Q: Which surface of the target does this nanobody cover? The target is a Kutzneria protein containing a mycothiol-dependent maleylpyruvate isomerase metal-binding domain.

Target: MDVMDEFDLVAEQAQRVISAVGPEQFALPSPCAGWDVRRVVDHLVSGHLVFAAIVSEGPGPDRVADHLGERPAEAFGRAVGAFRAAATAPGALAGRYPTPIGPRPGEFLVHMRVNEMLAHGWDVAAATGQPTDLVPELAERALAMWQARLAEVGRPEGGPFAAERPAPPGATAADRLAAFLGREVPPTG

Starting nanobody: QVQLVESGGGSVQAGGSLRLSCAASGSTDRIEANGWFRQAPGKEREGVAALRLGEAFFYYADSVKGRFTVSLDNAKNTVYLQMNSLKPEDTALYYCAAALGPPLLPFASYFYDYWGQGTQVTVSA

Predicted starting complex, target first:
Amino acid sequence: MDVMDEFDLVAEQAQRVISAVGPEQFALPSPCAGWDVRRVVDHLVSGHLVFAAIVSEGPGPDRVADHLGERPAEAFGRAVGAFRAAATAPGALAGRYPTPIGPRPGEFLVHMRVNEMLAHGWDVAAATGQPTDLVPELAERALAMWQARLAEVGRPEGGPFAAERPAPPGATAADRLAAFLGREVPPTG
Amino acid sequence: QVQLVESGGGSVQAGGSLRLSCAASGSTDRIEANGWFRQAPGKEREGVAALRLGEAFFYYADSVKGRFTVSLDNAKNTVYLQMNSLKPEDTALYYCAAALGPPLLPFASYFYDYWGQGTQVTVSA
């Protein structure tokens, strides 16, 4: 599966989850400490817009502005569309962009957006009582990659983030990834 | 608008420890990352430690790995930098910073929208 097929699959599932959030549910607390559901969606939207600007070498979004407005699910869809358009422009995937681990092709930035939607799609689904197993194969692969990285570079210490939590018996790959990233995995209803 | 106020700087002998605090106030709800930077006299400002919210990723400059730890207390809107095993070369003015958008490069000053005034750390041999 090429990287844009993976992006489209995860974006479709994240969109489905976000679109099913009721108006009152956007104020619910999320597994991201200190963030309600609306804030998690805002984080995803902001990230898609910033990365779209990076890939297109254009001006960044107004980072102060509220890009969600009154219809967060529609805003999410527009942000996905903006990033997808930038990433599929000629030369974008093969282009080279600065990252914390050195210059990388545009495919790497697409993978970063995929991972964000996997992690935070889980957060929204968990907070709103929806199924959390958005894309099992990609969650399994992401968990394996993160486990290997931590074995190599060590686990971050301290703070309210990143402390691994136990996953319940029979947990899906998505739930195990969330637990690995420090989320409390709730019992399923 | 976000305001950042550093504290906890001071003088210490090599091998000692200090804990810097960065209290954030104002419209802090949309902060995406926090960073610690330092500038020694006659040198350029450099990133020291950073964290990206949501992903819970921590970043450290090679010169401070294993000695410095960044952490966040969400209830107090305060970011900390615990500095252990201090060396004279850690002497610098330390700044905290906050970003409203995710910083692709966590040590690039360009990505940070708000900055504190700095707190002095002096490590004597």
């Amino acid at each position: 599966m090429d990287v844009m097929d993976e992006f489209d699959l995860v974006a479709e599932q994240a969109q489905r989850v976000i679109s099913a959030v009721g108006p009152e549910q956007f104020a619910l607390p999320s597994p991201c400490a200190g963030w309600d559901v609306r804030r998690v969606v805002d984080h995803l939207v902001s990230g898609h817009l910033v990365f779209a600007a990076i890939v297109s070498e254009g001006p960044g979004p107004d980072r102060v502005a509220d890009h969600l407005g009154e219809r967060p699910a529609e805003a999410f869809g527009r942000a996905v569309g903006a990033f997808r358009a930038a990433a599929t422009a000629p030369g974008a995937l093969a282009g080279r962009y600065p990252t914390p681990i050195g210059p990388r092709p545009g495919e790497f930035l697409v993978h970063m957006r995929v991972n964000e939607m996997l992690a935070h799609g889980w957060d929204v689904a968990a907070a709103t009582g929806q199924p959390t197993d958005l894309v099992p194969e990609l969650a399994e692969r992401a968990l394996a990659m993160w486990q290997a990285r931590l074995a190599e570079v060590g686990r971050p210490e301290g703070g309210p983030f990143a402390a691994e939590r136990p996953a319940p018996p029979g947990a899906t790959a998505a739930d195990r990834l969330a637990a690995f990233l420090g989320r409390e995995v709730p019992p399923t209803g | 608008q976000v305001q950042l106020v550093e504290s906890g700087g001071g003088s210490v002998q090599a091998g000692g420890s200090l804990r810097l605090s960065c209290a954030a106030s104002g419209s802090t709800d949309r902060i995406e990352a926090n960073g610690w930077f330092r500038q020694a006299p006659g040198k350029e400002r450099e990133g020291v430690a950073a964290l990206r919210l949501g992903e819970a990723f921590f970043y450290y400059a090679d010169s401070v790995k294993g000695r410095f730890t960044v952490s966040l207390d969400n209830a107090k809107n305060t970011v900390y930098l615990q500095m252990n095993s201090l060396k004279p070369e850690d002497t610098a003015l330390y700044y905290c910073a906050a970003a409203l958008g995710p910083p692709l490069l966590p040590f690039a000053s360009y990505f940070y929208d708000y900055w504190g005034q700095g707190t002095q750390v002096t490590v004597s041999a």

A: It covers several helices and their neighbouring loops, a surface mixing charged residues, hydrophobic side chains and prolines. All structures and binding outcomes here are computed, not measured. Numbering runs sequentially along each chain, without an antibody scheme.

Q: What happens on changing the binder's glutamate 55 to aspartate and leucine 105 to glutamate?

A: Predicted affinity falls. In CDR2, Asp55 shifts its packing to target Trp146 but stays near the negative Glu116. In CDR3, Leu105 lies against target Pro98, Thr99 and Pro100, while Glu105 keeps only Pro98. A charge probably suits these prolines poorly, though either substitution could contribute.

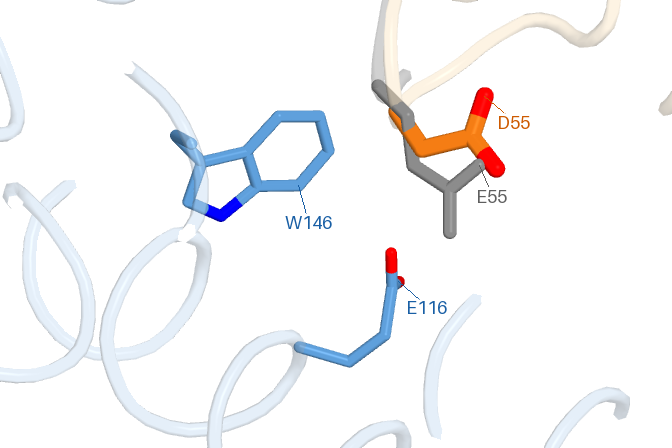
Glutamate 55 to aspartate, with the old side chain gray, the new one orange, and target Glu116 and Trp146 blue. Each close-up shows one of several predicted models, with close polar atoms joined by dashes; only those that persist from model to model count as bonds in the text.

Q: And aspartate 29 to glutamate with arginine 30 to asparagine, in CDR1?

A: The design is far less likely to bind, by the model. Originally both backbones hydrogen-bond to target Arg39, and Arg30 forms a salt bridge with target Asp42 and hydrogen bonds to the backbone of Arg63, Val64 and Ala65. The variant cannot be placed reliably. Short, neutral asparagine plausibly fails to replace arginine, but its effect is not isolated.

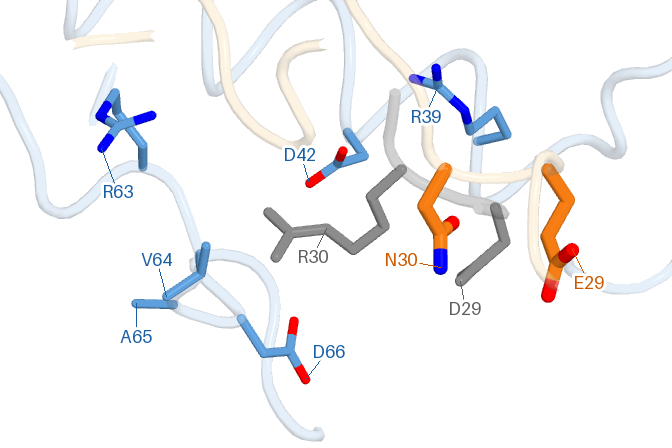
Arginine 30 to asparagine and aspartate 29 to glutamate, near target Arg39, Asp42 and Arg63.

Q: What about leucine 105 to serine with aspartate 113 to glutamate, in CDR3?

A: The modelled interaction gets much weaker, leaving no dependable structure. Serine offers little to the target prolines that Leu105 covers, and the longer glutamate might disturb Asp113's salt bridge with target Arg63.

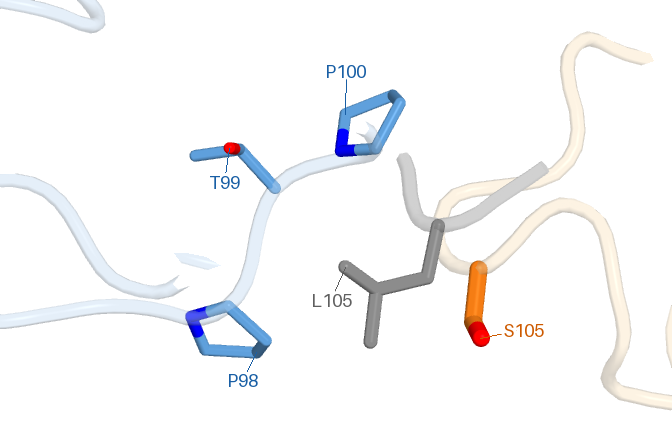
Leucine 105 to serine, beside target Pro98, Thr99 and Pro100.

Q: How does CDR2 take glutamate 55 to aspartate, alanine 56 to glycine and phenylalanine 57 to leucine?

A: Predicted affinity is about unchanged, so the starting design remains the current lead. Leu57 rests against target Trp146 as phenylalanine does, and Asp55 joins it while staying near target Glu116. Gly56 gives up most of alanine's contact with target Phe161.

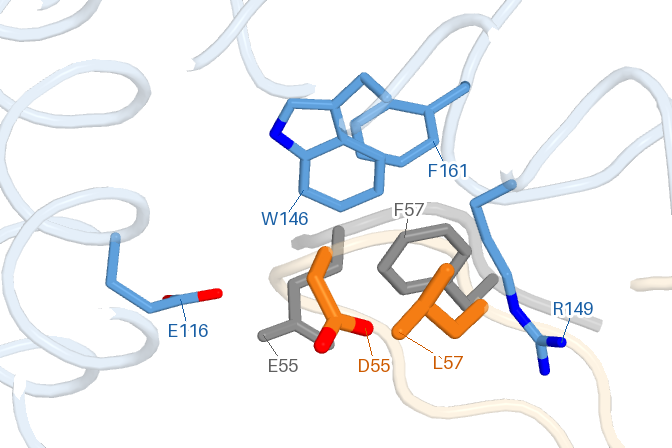
Glutamate 55 to aspartate and phenylalanine 57 to leucine, near target Glu116, Trp146 and Phe161.

Q: And glutamate 55 to aspartate alone?

A: It is predicted to bind worse. The shorter side chain loses its packing against target Glu116 while the like charges stay close, perhaps leaving repulsion with less compensation. This suggests that the previous round's other substitutions offset a cost.

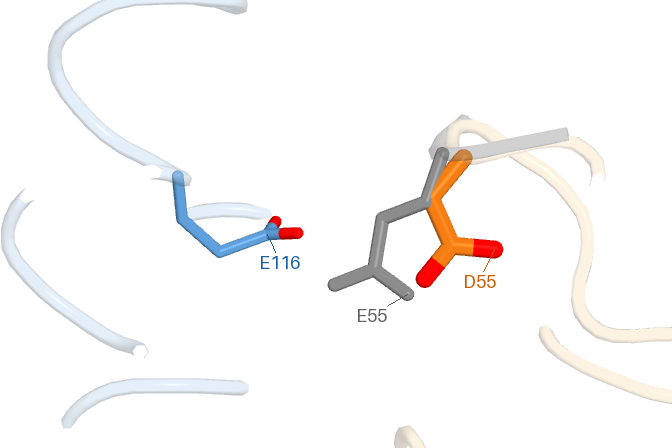
Glutamate 55 to aspartate, beside target Glu116.

Q: What comes of leucine 100 to phenylalanine with proline 102 to alanine, in CDR3?

A: The modelled interface deteriorates. Phe100 meets target Arg63 and Val64 just as leucine does, while Ala102 only grazes the target's Val50, where proline sits snugly. Binder Tyr110 gains a backbone hydrogen bond to target Arg63, but losing proline's rigidity or packing may outweigh it.

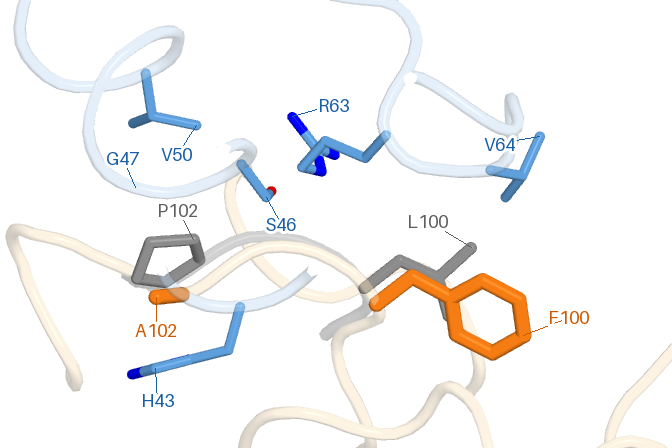
Leucine 100 to phenylalanine and proline 102 to alanine, near target Val50, Arg63 and Val64.

Q: What about phenylalanine 57 to valine with glycine 101 to leucine?

A: Predicted affinity rises, and this becomes the current lead. Gly101 in CDR3 hardly reaches the target, whereas Leu101 lies against its Val50, Pro61 and Arg63. Binder Pro102 loses Val50, but the Tyr110 and Phe111 backbones now hydrogen-bond to Arg63. Position 57 trades target Trp146 for Leu150. Added hydrophobic burial is a likely reason, though neither substitution is tested alone.

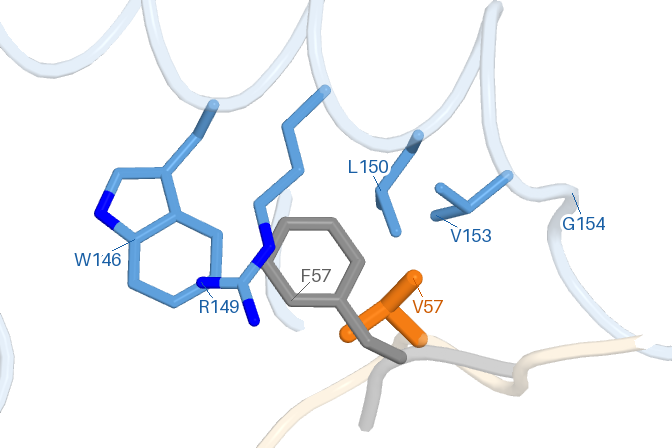
Phenylalanine 57 to valine, near target Trp146, Arg149 and Leu150.

Q: From that lead, what do phenylalanine 58 to tryptophan and tyrosine 110 to leucine do?

A: The modelled interaction holds about level, and neither is kept. Trp58 moves from target Pro156 to Phe161 and Ala162, while Leu110 loses the backbone hydrogen bond to target Arg63. Gains and losses may cancel.

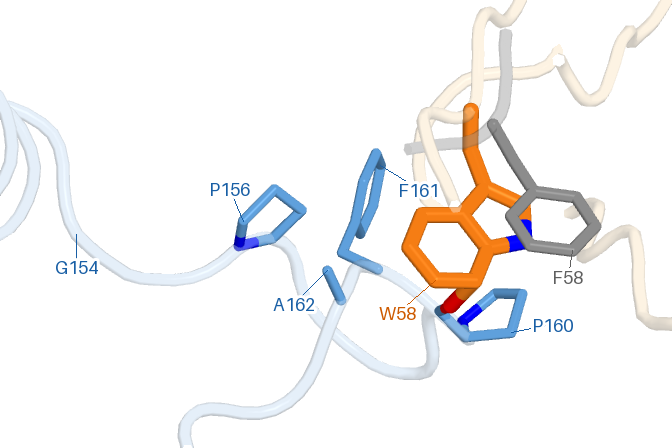
Phenylalanine 58 to tryptophan, near target Pro156, Phe161 and Ala162.

Q: And glutamate 55 to serine?

A: Predicted binding stays much the same, so glutamate remains. In the current lead, Glu55 touches target Trp146 and forms a salt bridge with target Arg149, but sits near the negative Glu116. Serine makes only faint contacts, apparently shedding attraction and repulsion together.

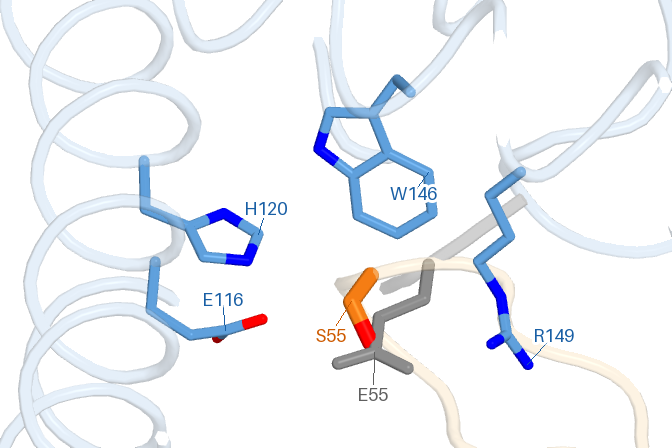
Glutamate 55 to serine, near target Glu116, Trp146 and Arg149.

Q: How do leucine 53 to lysine, glutamate 55 to glutamine and tyrosine 112 to tryptophan fare?

A: Predicted affinity falls sharply. Lys53 meets target Trp35 as leucine does, Gln55 turns to target His120, and position 112 stays peripheral. The whole binder shifts, its Arg52 gaining bonds to target His43 and Glu116 while packing against target Pro100 and Pro160 disappears. These contacts do not single out a cause.

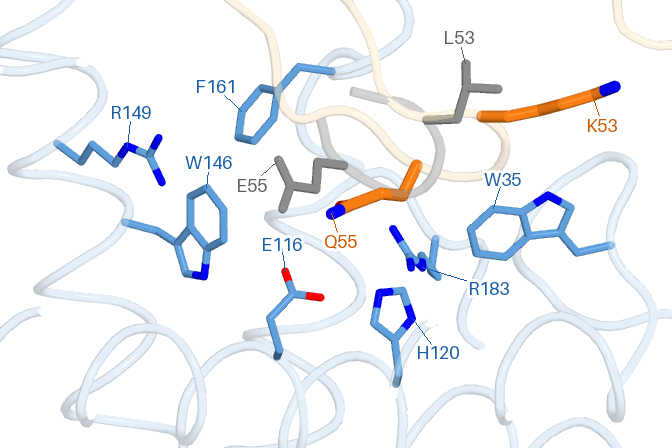
Glutamate 55 to glutamine and leucine 53 to lysine, near target Trp35, Glu116 and His120.

Q: What about arginine 52 to alanine, valine 57 to leucine and phenylalanine 58 to alanine, all in CDR2?

A: The modelled interface improves, and all three enter the current lead. Leu57 reaches target Val153 as well as Leu150. Ala58 keeps target Pro156 and adds a backbone-to-backbone hydrogen bond with Gly154, while binder framework residue Leu72 forms another with target Gly159. Position 52 has little contact either way. Smaller side chains at 52 and 58 may let this target loop settle closer, but the credit belongs to the set.

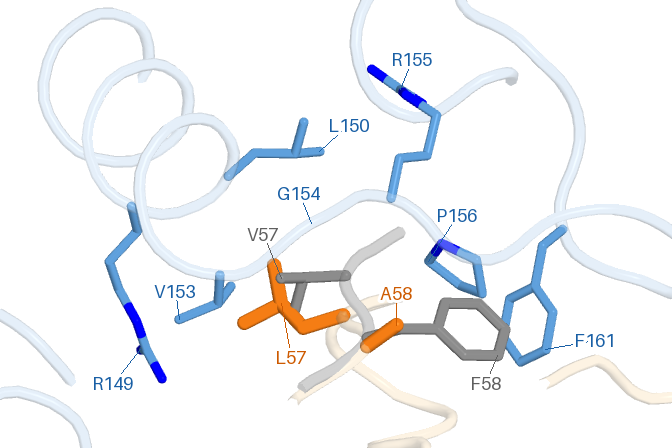
Valine 57 to leucine and phenylalanine 58 to alanine, near target Leu150, Val153, Gly154 and Pro156.

Q: What does glutamate 32 to valine do in CDR1?

A: By the model, the nanobody is far less likely to bind. Glu32 forms a salt bridge with target Arg39 and a hydrogen bond with target His43. Valine can make neither, and no trustworthy arrangement emerges. Those polar bonds seem to matter much more than relief from the like charge of target Asp42.

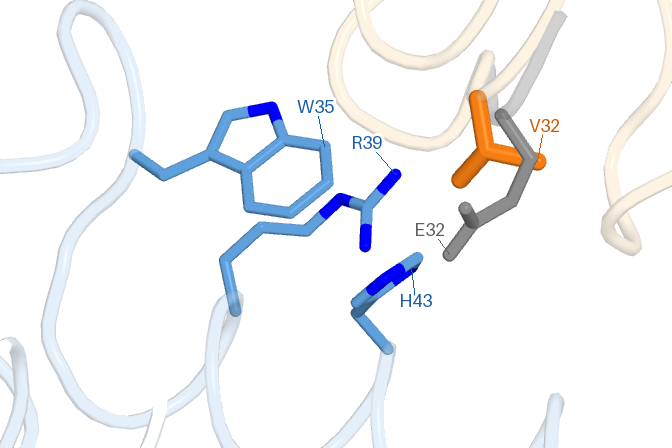
Glutamate 32 to valine, overlaid on the earlier design's pose, near target Trp35, Arg39 and His43.

Q: And glycine 54 to glutamine, alanine 58 to leucine and leucine 104 to tryptophan?

A: The modelled interaction gets weaker. Trp104 keeps target Phe51 and Ile54 and spreads onto neighbours including Pro98 and Leu109. However, binder positions 54 and 58 lose their backbone hydrogen bonds to target His120 and Gly154, and Leu57 leaves target Leu150 and Val153. Disruption of CDR2 may outweigh the extra CDR3 contact.

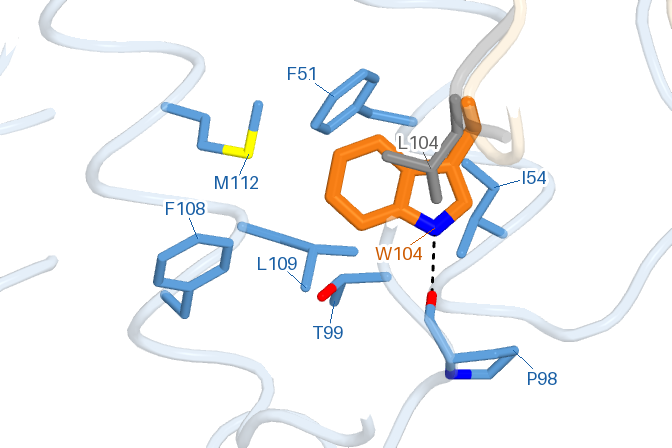
Leucine 104 to tryptophan, among target Phe51, Ile54, Pro98 and Met112.

Q: What about alanine 56 to glycine by itself?

A: It is predicted to bind better and joins the current lead. Gly56 only brushes target Phe161, which alanine packs against, so its own contacts do not explain the gain. Elsewhere, binder Leu57 gains target Arg149 and Leu104 gains target Met112, while Glu55 loses some contacts. Glycine's small size or flexibility may let the loop settle differently.

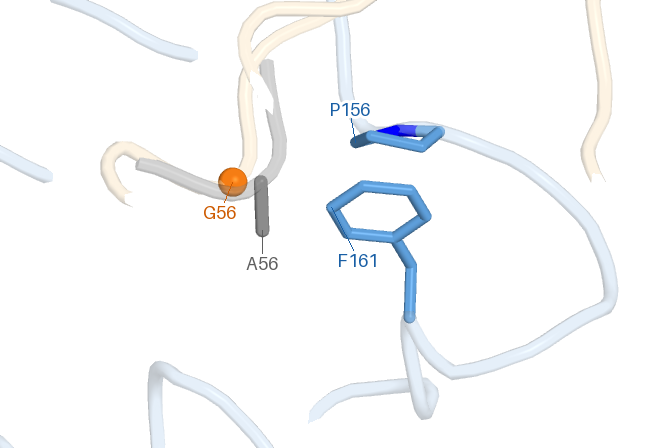
Alanine 56 to glycine, beside target Pro156 and Phe161.

Q: And glycine 56 to histidine with leucine 104 to phenylalanine?

A: Predicted affinity hardly moves, and neither is kept. His56 hydrogen-bonds to target Arg155 and contacts Pro156, Phe161 and Leu181. Phe104 keeps target Phe51 and Ile54, exchanging Met112 for Pro98 and Leu109, while binder Tyr110 loses its hydrogen bond. Additional contacts need not mean a better prediction.

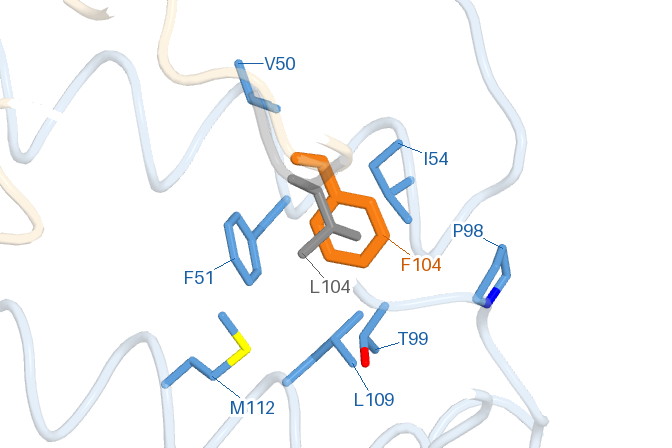
Leucine 104 to phenylalanine, among target Phe51, Ile54, Pro98 and Leu109.

Q: Which design comes out best overall?

A: The current lead, which is predicted to bind far better than the start and has a confidently modelled interface. It carries arginine 52 to alanine, alanine 56 to glycine, phenylalanine 57 to leucine, phenylalanine 58 to alanine and glycine 101 to leucine.

Final nanobody: QVQLVESGGGSVQAGGSLRLSCAASGSTDRIEANGWFRQAPGKEREGVAALALGEGLAYYADSVKGRFTVSLDNAKNTVYLQMNSLKPEDTALYYCAAALLPPLLPFASYFYDYWGQGTQVTVSA

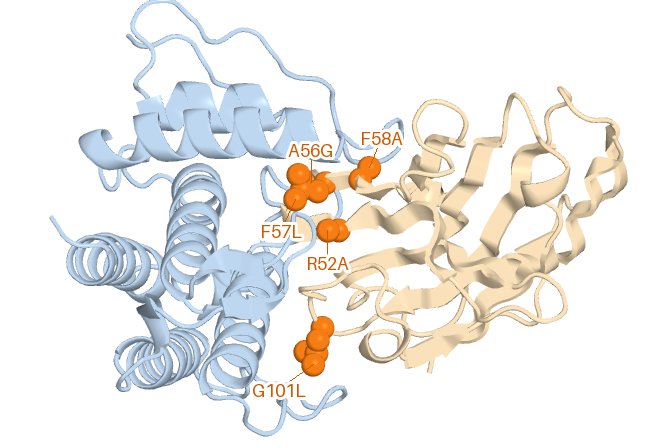
The final complex, with the target pale blue, the binder pale orange and side chains that differ from the start as orange spheres.

Q: So what does this target want from a binder?

A: In CDR1, the predictions favor polar partners: most clearly Glu32 against target Arg39 and His43, and probably Arg30. In CDR3, they favor leucines at 101, 104 and 105 over the target's hydrophobic and proline-rich patches, with Asp113 and nearby backbone holding target Arg63. In CDR2, they favor Leu57 against target Leu150 and Val153, and small residues at 52, 54, 56 and 58, with backbone hydrogen bonds to the target. Most of these preferences come from combined substitutions, so they remain tentative.

The predictions argue against valine at 32 and aspartate at 55, and less directly against polar residues at 105 or replacing Pro102. Larger aromatic side chains at 58, 100 and 104 bring no predicted benefit in the combinations tried.